# Fitting a minibinder to an OmpR family response regulator

The binder covers a mostly helical surface of an OmpR family DNA-binding response regulator from Alphaproteobacteria. A hydrophobic patch lies in the middle, flanked by acidic loops and a polar, positively charged edge.

Target sequence: MTHALIIDDNMIFSHSVQKRLEGIGFRSFDKTWTEAQALTAADRRNPDLIVIGDDVEEGSALRAAQAITEKVPVPVLMVTADPIRAKLAIEDQGTVKGPFLLNQIEEAVKQARHVSPRSLDE

Starting binder, 68 residues: MKEEVKEEIKRIFQQLRSANSFEEFAELFDRLLRIQDENPDLEDFLVRMMPGHIGVWRRYRRELERRQ

Modelled complex:
């Protein structure tokens, strides 16, 4: 099952994310722009991936992703169109990965799926 | 060809600024998404233009929320 939940209020950005995920096999999407919408969408259909973007308050989209992952452990990616934000990608040590640029989504998803659930003993 | 498509995108954003109904905004945003699908090379151009017009979208986002 390949369903993604996208949390961002820039619809052009969310469409770009959807298009790129379609290219790597995602088949269905919930595009949401509030914390409440995201929680409702995840309850109706559990996502296999959560993407949070630039244009939501980090606390509210992140809070939604955290609440969802407490029930259903899925990868969470932060994606940005802002190169300055992308420079901070390696400092995020939680279950949320990123931020990544739009053109980095495909690789970020491969890494997240490959390592989740993760062991470093390979 | 690329310049012609960028000019069409600019015209659509200008129409968004003067649109005065939810249906008009929805149709114009739908056109932008179709152009994005047909022109993957313009992804960054379109995404970067949206922040300059995000107030238009956020106004109509509130109407979307009321309709739910």
């Amino acid at each position: 099952m390949t369903h993604a939940l996208i949390i961002d209020d820039n619809m052009i950005f969310s469409h770009s994310v959807q298009k790129r995920l379609e290219g790597i096999g995602f088949r269905s999407f919930d595009k949401t722009w509030t914390e409440a919408q995201a929680l409702t969408a995840a309850d109706r259909r559990n996502p296999d991936l959560i993407v949070i973007g630039d244009d939501v308050e980090e606390g509210s989209a992140l809070r939604a992703a955290q609440a969802i992952t407490e029930k259903v452990p899925v990868p969470v990616l932060m994606v940005t169109a802002d190169p300055i934000r992308a420079k901070l990608a390696i400092e995020d040590q939680g279950t949320v990965k990123g931020p990544f640029l739009l053109n980095q989504i495909e690789e970020a998803v491969k890494q997240a799926r490959h390592v989740s659930p993760r062991s470093l003993d390979e | 060809m690329k310049e012609e498509v960028k000019e069409e995108i600019k015209r659509i954003f200008q129409q968004l600024r003067s649109a005065n109904s939810f249906e008009e905004f929805a149709e114009l945003f739908d056109r932008l998404l179709r152009i994005q699908d047909e022109n993957p090379d313009l992804e960054d151009f379109l995404v970067r233009m949206m922040p300059g017009h995000i107030g238009v979208w956020r106004r109509y986002r509130r109407e979307l929320e009321r309709r739910q």

Every structure and binding outcome here is computed, and nothing has been measured. Each step edits the template, meaning the best design so far, and only edits that improve on it carry forward.

## The hydrophobic patch and its borders

Assume F29R+L46E+V47F is introduced. Is binding predicted to drop? Yes, sharply. On binder helix 2, F29 rests against target M11. On helix 3, L46 grazes target I12, and V47 nestles among target I12, F13, A81 and L102. The variant has no reliable placement. Two charges and a bulkier ring probably suit this greasy patch poorly, though their effects cannot be separated.

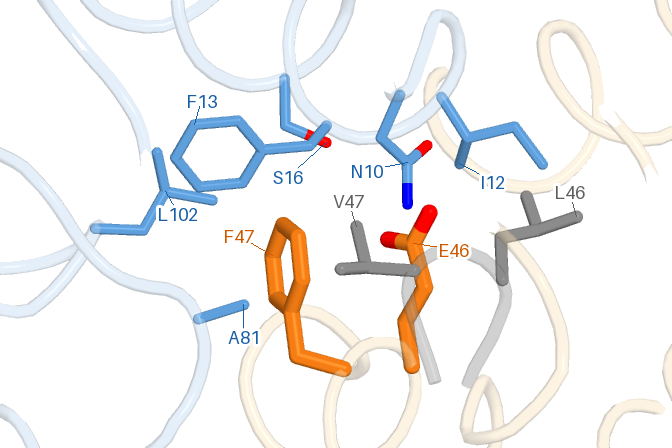
V47F and L46E near target I12, F13, A81 and L102, with old side chains gray, new ones orange and target residues blue. Here and below, any dashes link polar atoms that lie close in one sampled model; the discussion ignores those that don't recur across predictions.

Is the D37S variant's predicted binding stronger or weaker? Neither; about equal, so the template stays. D37, on helix 2, hydrogen-bonds to target H15, while the shorter serine makes no lasting contact. That bond appears dispensable.

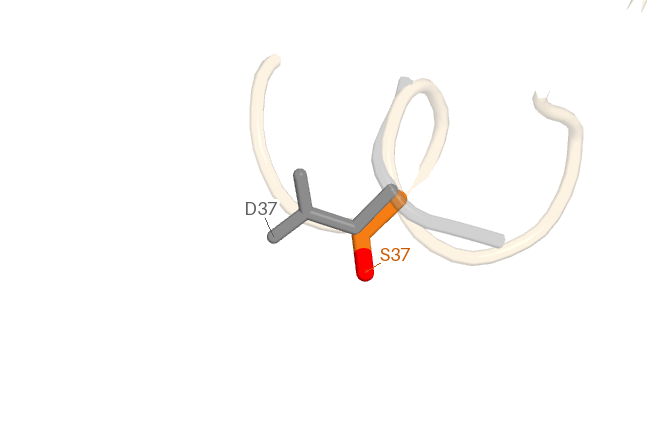
D37S, with the old binder laid onto the new pose and no target residue close enough to draw.

Would E43L+I54V+W57Y hurt how the binder sticks? Yes, it is predicted to hurt. Along helix 3, E43 forms a salt bridge with target R20, I54 brushes target D9 and N10, and W57 covers target M11 while hydrogen-bonding to the target's D9 backbone. The new contacts are uncertain, but leucine cannot keep the salt bridge, and tyrosine may not match tryptophan's reach.

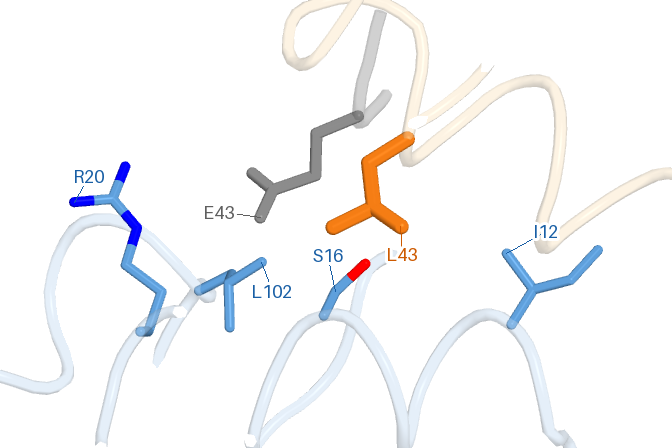
E43L beside target I12, S16, R20 and L102.

With L46V+M50A+R61E, is binding predicted to drop? Yes, by a lot. On helix 3, L46 and M50 meet target I12, with M50 also against target N10, while R61 pairs with target D9. The variant finds no dependable fit. Smaller side chains may leave a gap, and glutamate would likely repel the target's aspartate.

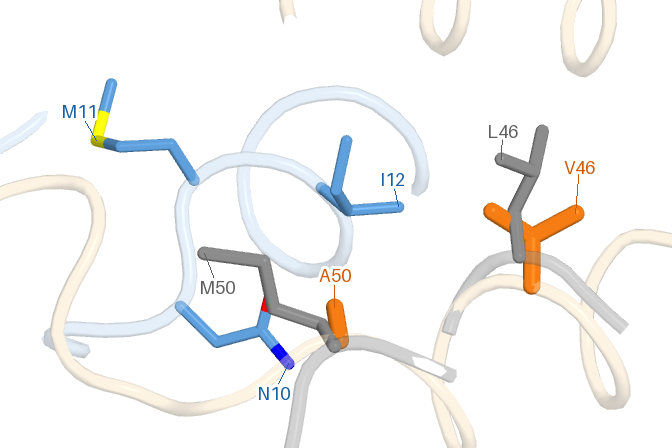
M50A and L46V beside target N10, M11 and I12.

Pick the word for the D44A+L46I variant's predicted binding: stronger or weaker? Stronger, and both helix 3 edits join the template. D44 has no lasting contact, whereas alanine lightly meets target A81. Isoleucine at 46 turns a glancing touch on target I12 into real packing. Either a snugger fit or less charge beside the hydrophobic patch could explain the gain.

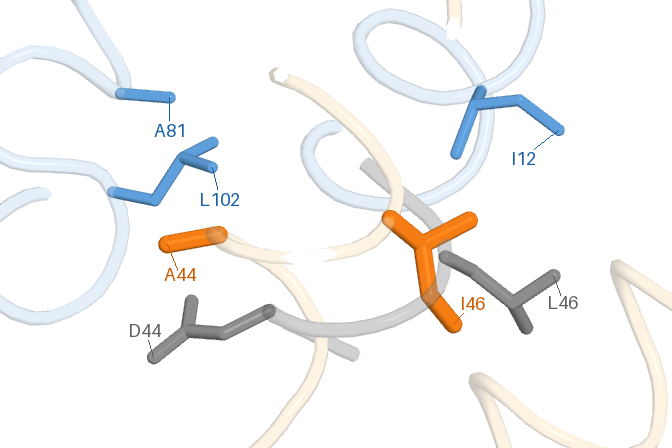
L46I and D44A beside target I12, A81 and L102.

## The polar edge and helix 2

Would E43Q hurt binding? Yes, it is expected to. In the template, E43 hydrogen-bonds to target S16, lies against target L102 and forms a salt bridge with target R20. Glutamine still touches S16 and hydrogen-bonds to R20, and binder Q36 gains a bond to S16. The charge pair and the L102 contact are gone, however, and neutral hydrogen bonds seem an incomplete substitute.

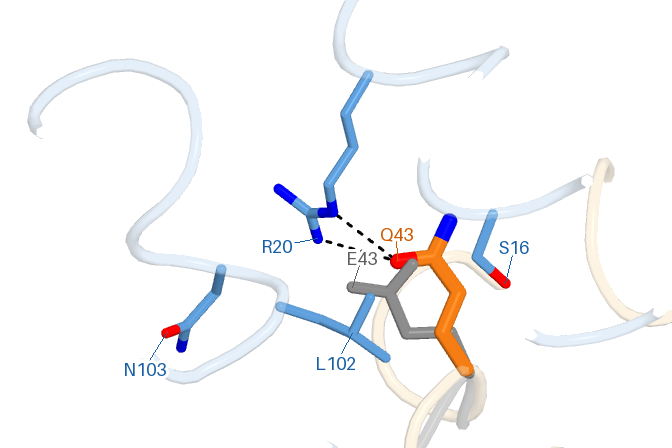
E43Q beside target S16, R20, L102 and N103.

Suppose L33P+R61K is introduced. Is binding predicted to fall? Yes, it is. Proline keeps L33's contacts with target M11 and H15 and adds I12, but may strain helix 2. Lysine keeps R61's salt bridge to target D9, yet loses the bond to its backbone and the bridge to target E57. Binder M50 also slips off target I12, and binder E43 lies less snugly against target R20. Either edit could be responsible.

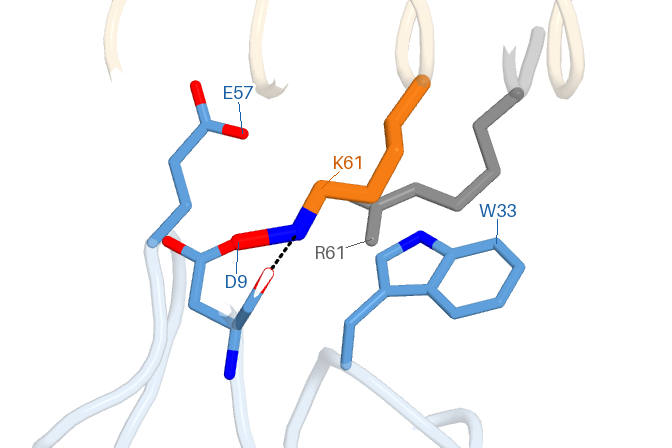
R61K beside target D9, W33 and E57.

Is L32K+L33K+E65L predicted to bind more strongly or more weakly? Far more weakly. Binder L32 skims target I12, L33 covers target M11 and H15, and E65, late in helix 3, touches target W33 and hydrogen-bonds to target Q37. The variant's position is unresolved. Lysines beside the hydrophobic patch are a plausible cost, and leucine cannot make E65's bond.

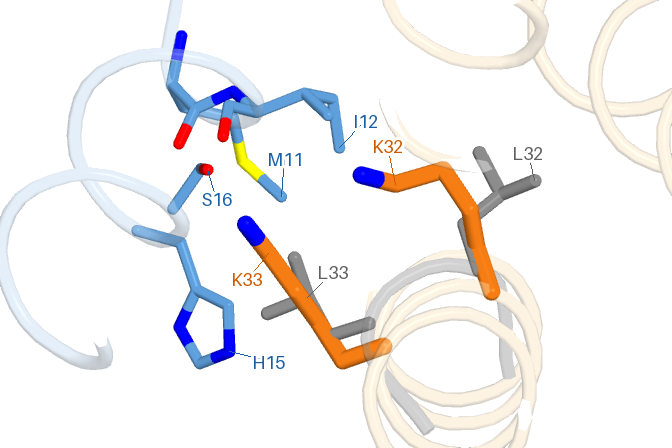
L33K and L32K near target M11, I12, H15 and S16, with the variant laid onto the earlier design's pose.

Would L32G+A44D loosen the binder's hold? Yes, the predicted loss is large. L32 and A44 make only light contact, with target I12 and A81 respectively, and the variant cannot be placed reliably. Glycine may destabilize helix 2, while aspartate returns a charge to the patch's border. The starting design docks with D44, which casts more suspicion on glycine without proving it responsible.

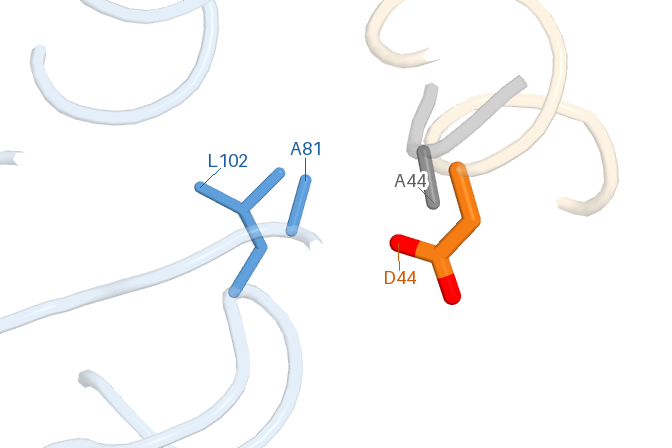
A44D beside target A81 and L102.

## Along helix 3

Assume L32F+I46V+R58Y is introduced. Is binding predicted to drop? Yes, steeply. Binder L32 and I46 both meet target I12, and R58 forms a salt bridge with target D9. No trustworthy arrangement emerges for the variant. Tyrosine removes a positive charge facing the acidic loops, valine shortens the reach toward I12, and phenylalanine may crowd its neighbors.

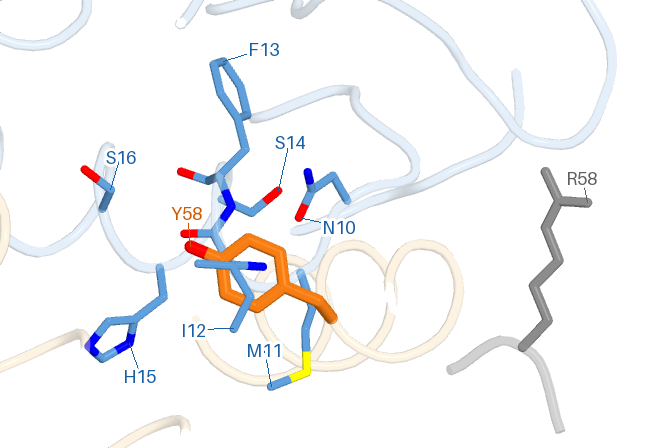
R58Y, with the variant laid onto the earlier design's pose and target N10 through S16 drawn.

Stronger or weaker: which describes predicted binding with R48Q? Neither; it is about level, and the template keeps R48. Both side chains lie against target A81, suggesting that this contact does not need a positive charge.

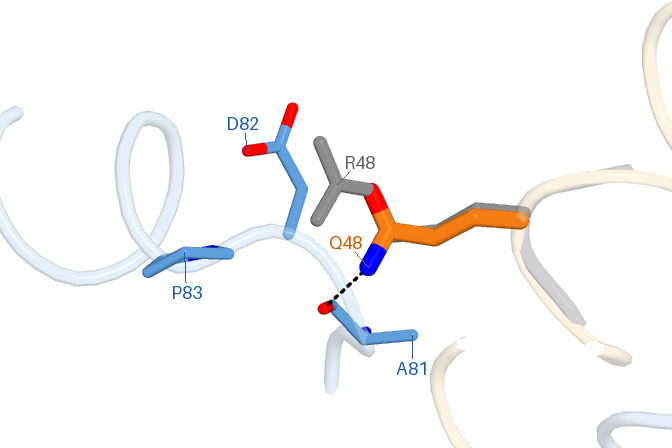
R48Q beside target A81, D82 and P83.

Would E43N hurt binding? Yes, it is predicted to hurt badly. E43 reaches target S16, R20 and L102, while the asparagine variant has no clear docking position. Asparagine is neutral like glutamine but shorter, and it fares worse, so length probably matters here along with charge.

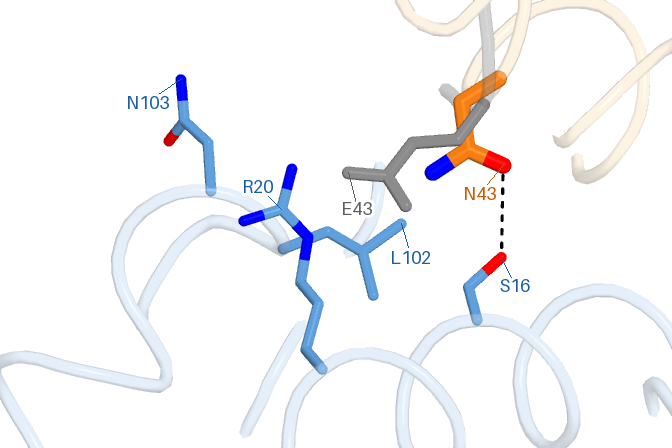
E43N beside target S16, R20, L102 and N103.

If L33R+R48K+M50F is introduced, is binding predicted to fall? Yes, a long way. Binder L33 contacts target M11 and H15, R48 meets target A81, and M50 fits against target N10 and I12. The new contacts cannot be read with confidence. Since position 48 tolerates glutamine, the likelier causes are a charge at 33 or a rigid ring replacing flexible methionine.

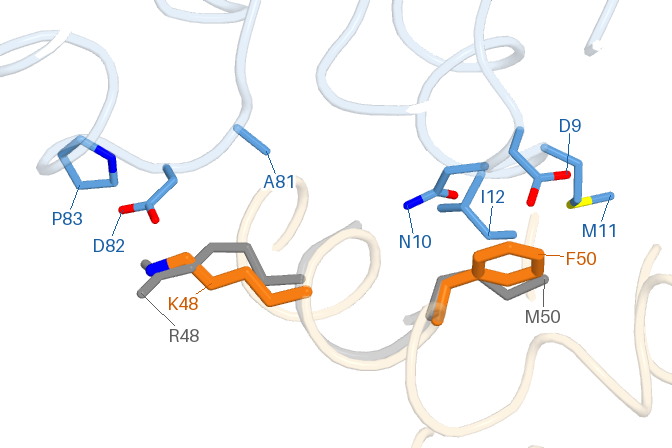
M50F and R48K near target N10, I12 and A81.

Is the E43N+I54K variant's predicted binding stronger or weaker? Much weaker. In the template, E43 pairs with target R20 and I54 leans on target D9; the variant's placement is uncertain. E43N alone causes a large predicted loss, so this step shows only that lysine near the acidic loops does not rescue it.

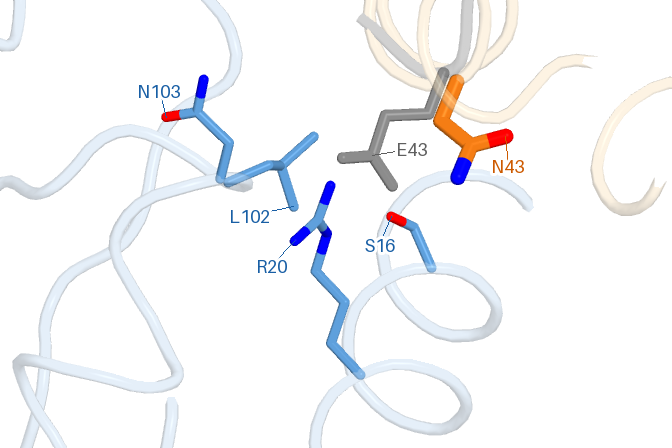
E43N near target S16, R20 and L102, with the variant laid onto the earlier design's pose.

## The periphery and the acidic loops

Would F25K hurt how the binder sticks? No, it is predicted to help greatly, and K25 joins the template. Neither residue at this helix 2 position makes lasting contact with the target, and binder E43 loses its close packing against target R20. The contacts do not explain the gain. An effect on the binder's fold or overall charge is possible.

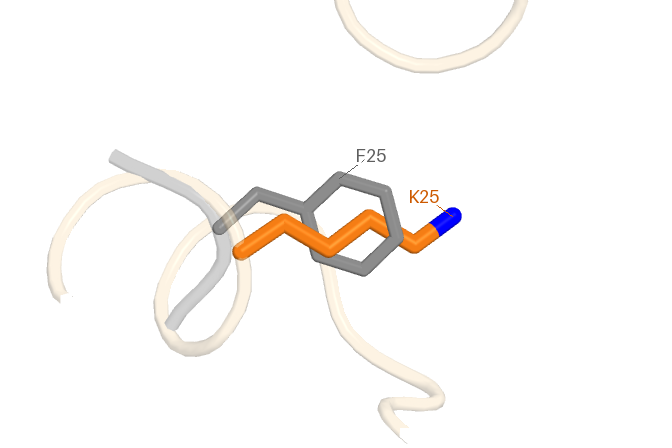
F25K, with no target residue close enough to draw.

Assume D30Q+P51K+W57M is introduced. Is binding predicted to drop? No, it is predicted to rise, and all three edits are kept. Position 30, on helix 2, has no stable target contact either way. On helix 3, P51 only grazes target N10, whereas lysine forms a salt bridge with target D54. Methionine gives up W57's backbone hydrogen bond but lies along target D9, N10 and M11.

Nearby, binder R58 gains a salt bridge to target E57, and binder Y60 and R61 close onto target M11. Binder L33 leaves target M11 and I12, and V47 leaves target L102. Better charge pairing plausibly outweighs these losses, though no single edit can take the credit.

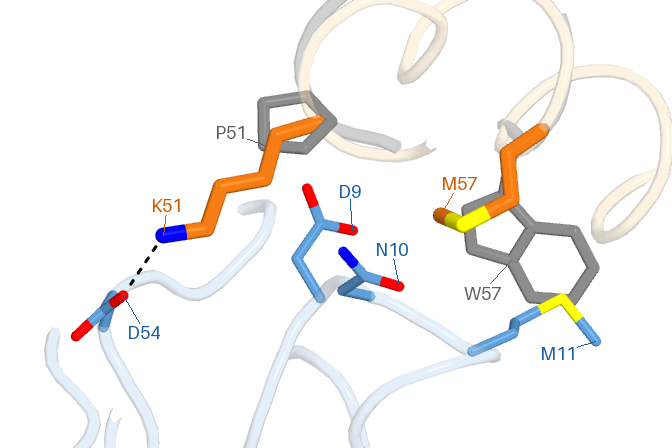
W57M and P51K beside target D9, N10, M11 and D54.

## The whole interface

The best design carries F25K+D30Q+D44A+L46I+P51K+W57M. It is predicted to bind far better than the start, with a confidently modelled interface.

Final sequence: MKEEVKEEIKRIFQQLRSANSFEEKAELFQRLLRIQDENPDLEAFIVRMMKGHIGVMRRYRRELERRQ

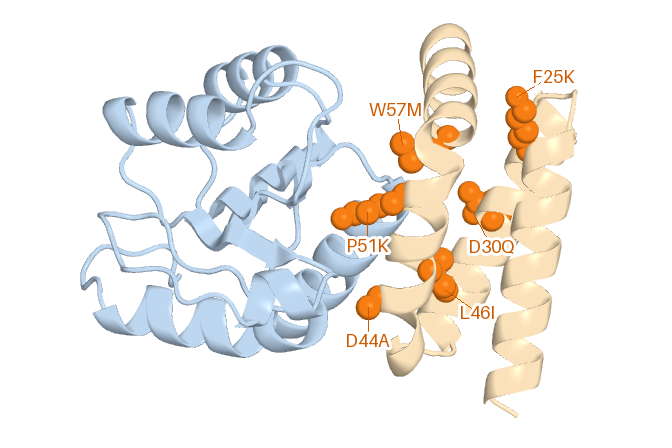
The final complex, with the target pale blue, the binder pale orange and side chains that differ from the start as orange spheres.

The predictions favor a nonpolar center, with binder F29, I46, V47, M50 and M57 covering target M11, I12, F13 and A81. At the polar edge they favor glutamate at 43, whose charge and length suit target R20 and S16; this is the best isolated preference. Facing the acidic loops they favor positive side chains: K51 for target D54, R58 and R61 for target D9 and E57, and R62 for target E57. Lysine is also preferred over phenylalanine at binder position 25, for unclear reasons, while 37 and 48 tolerate the neutral polar replacements tried.

Avoid neutralizing or shortening binder E43. Less certainly, because those edits come in groups, the predictions discourage charges or extra bulk over the hydrophobic patch, smaller side chains at 46 and 50, glycine or proline within helix 2, and losing the arginines that face target D9.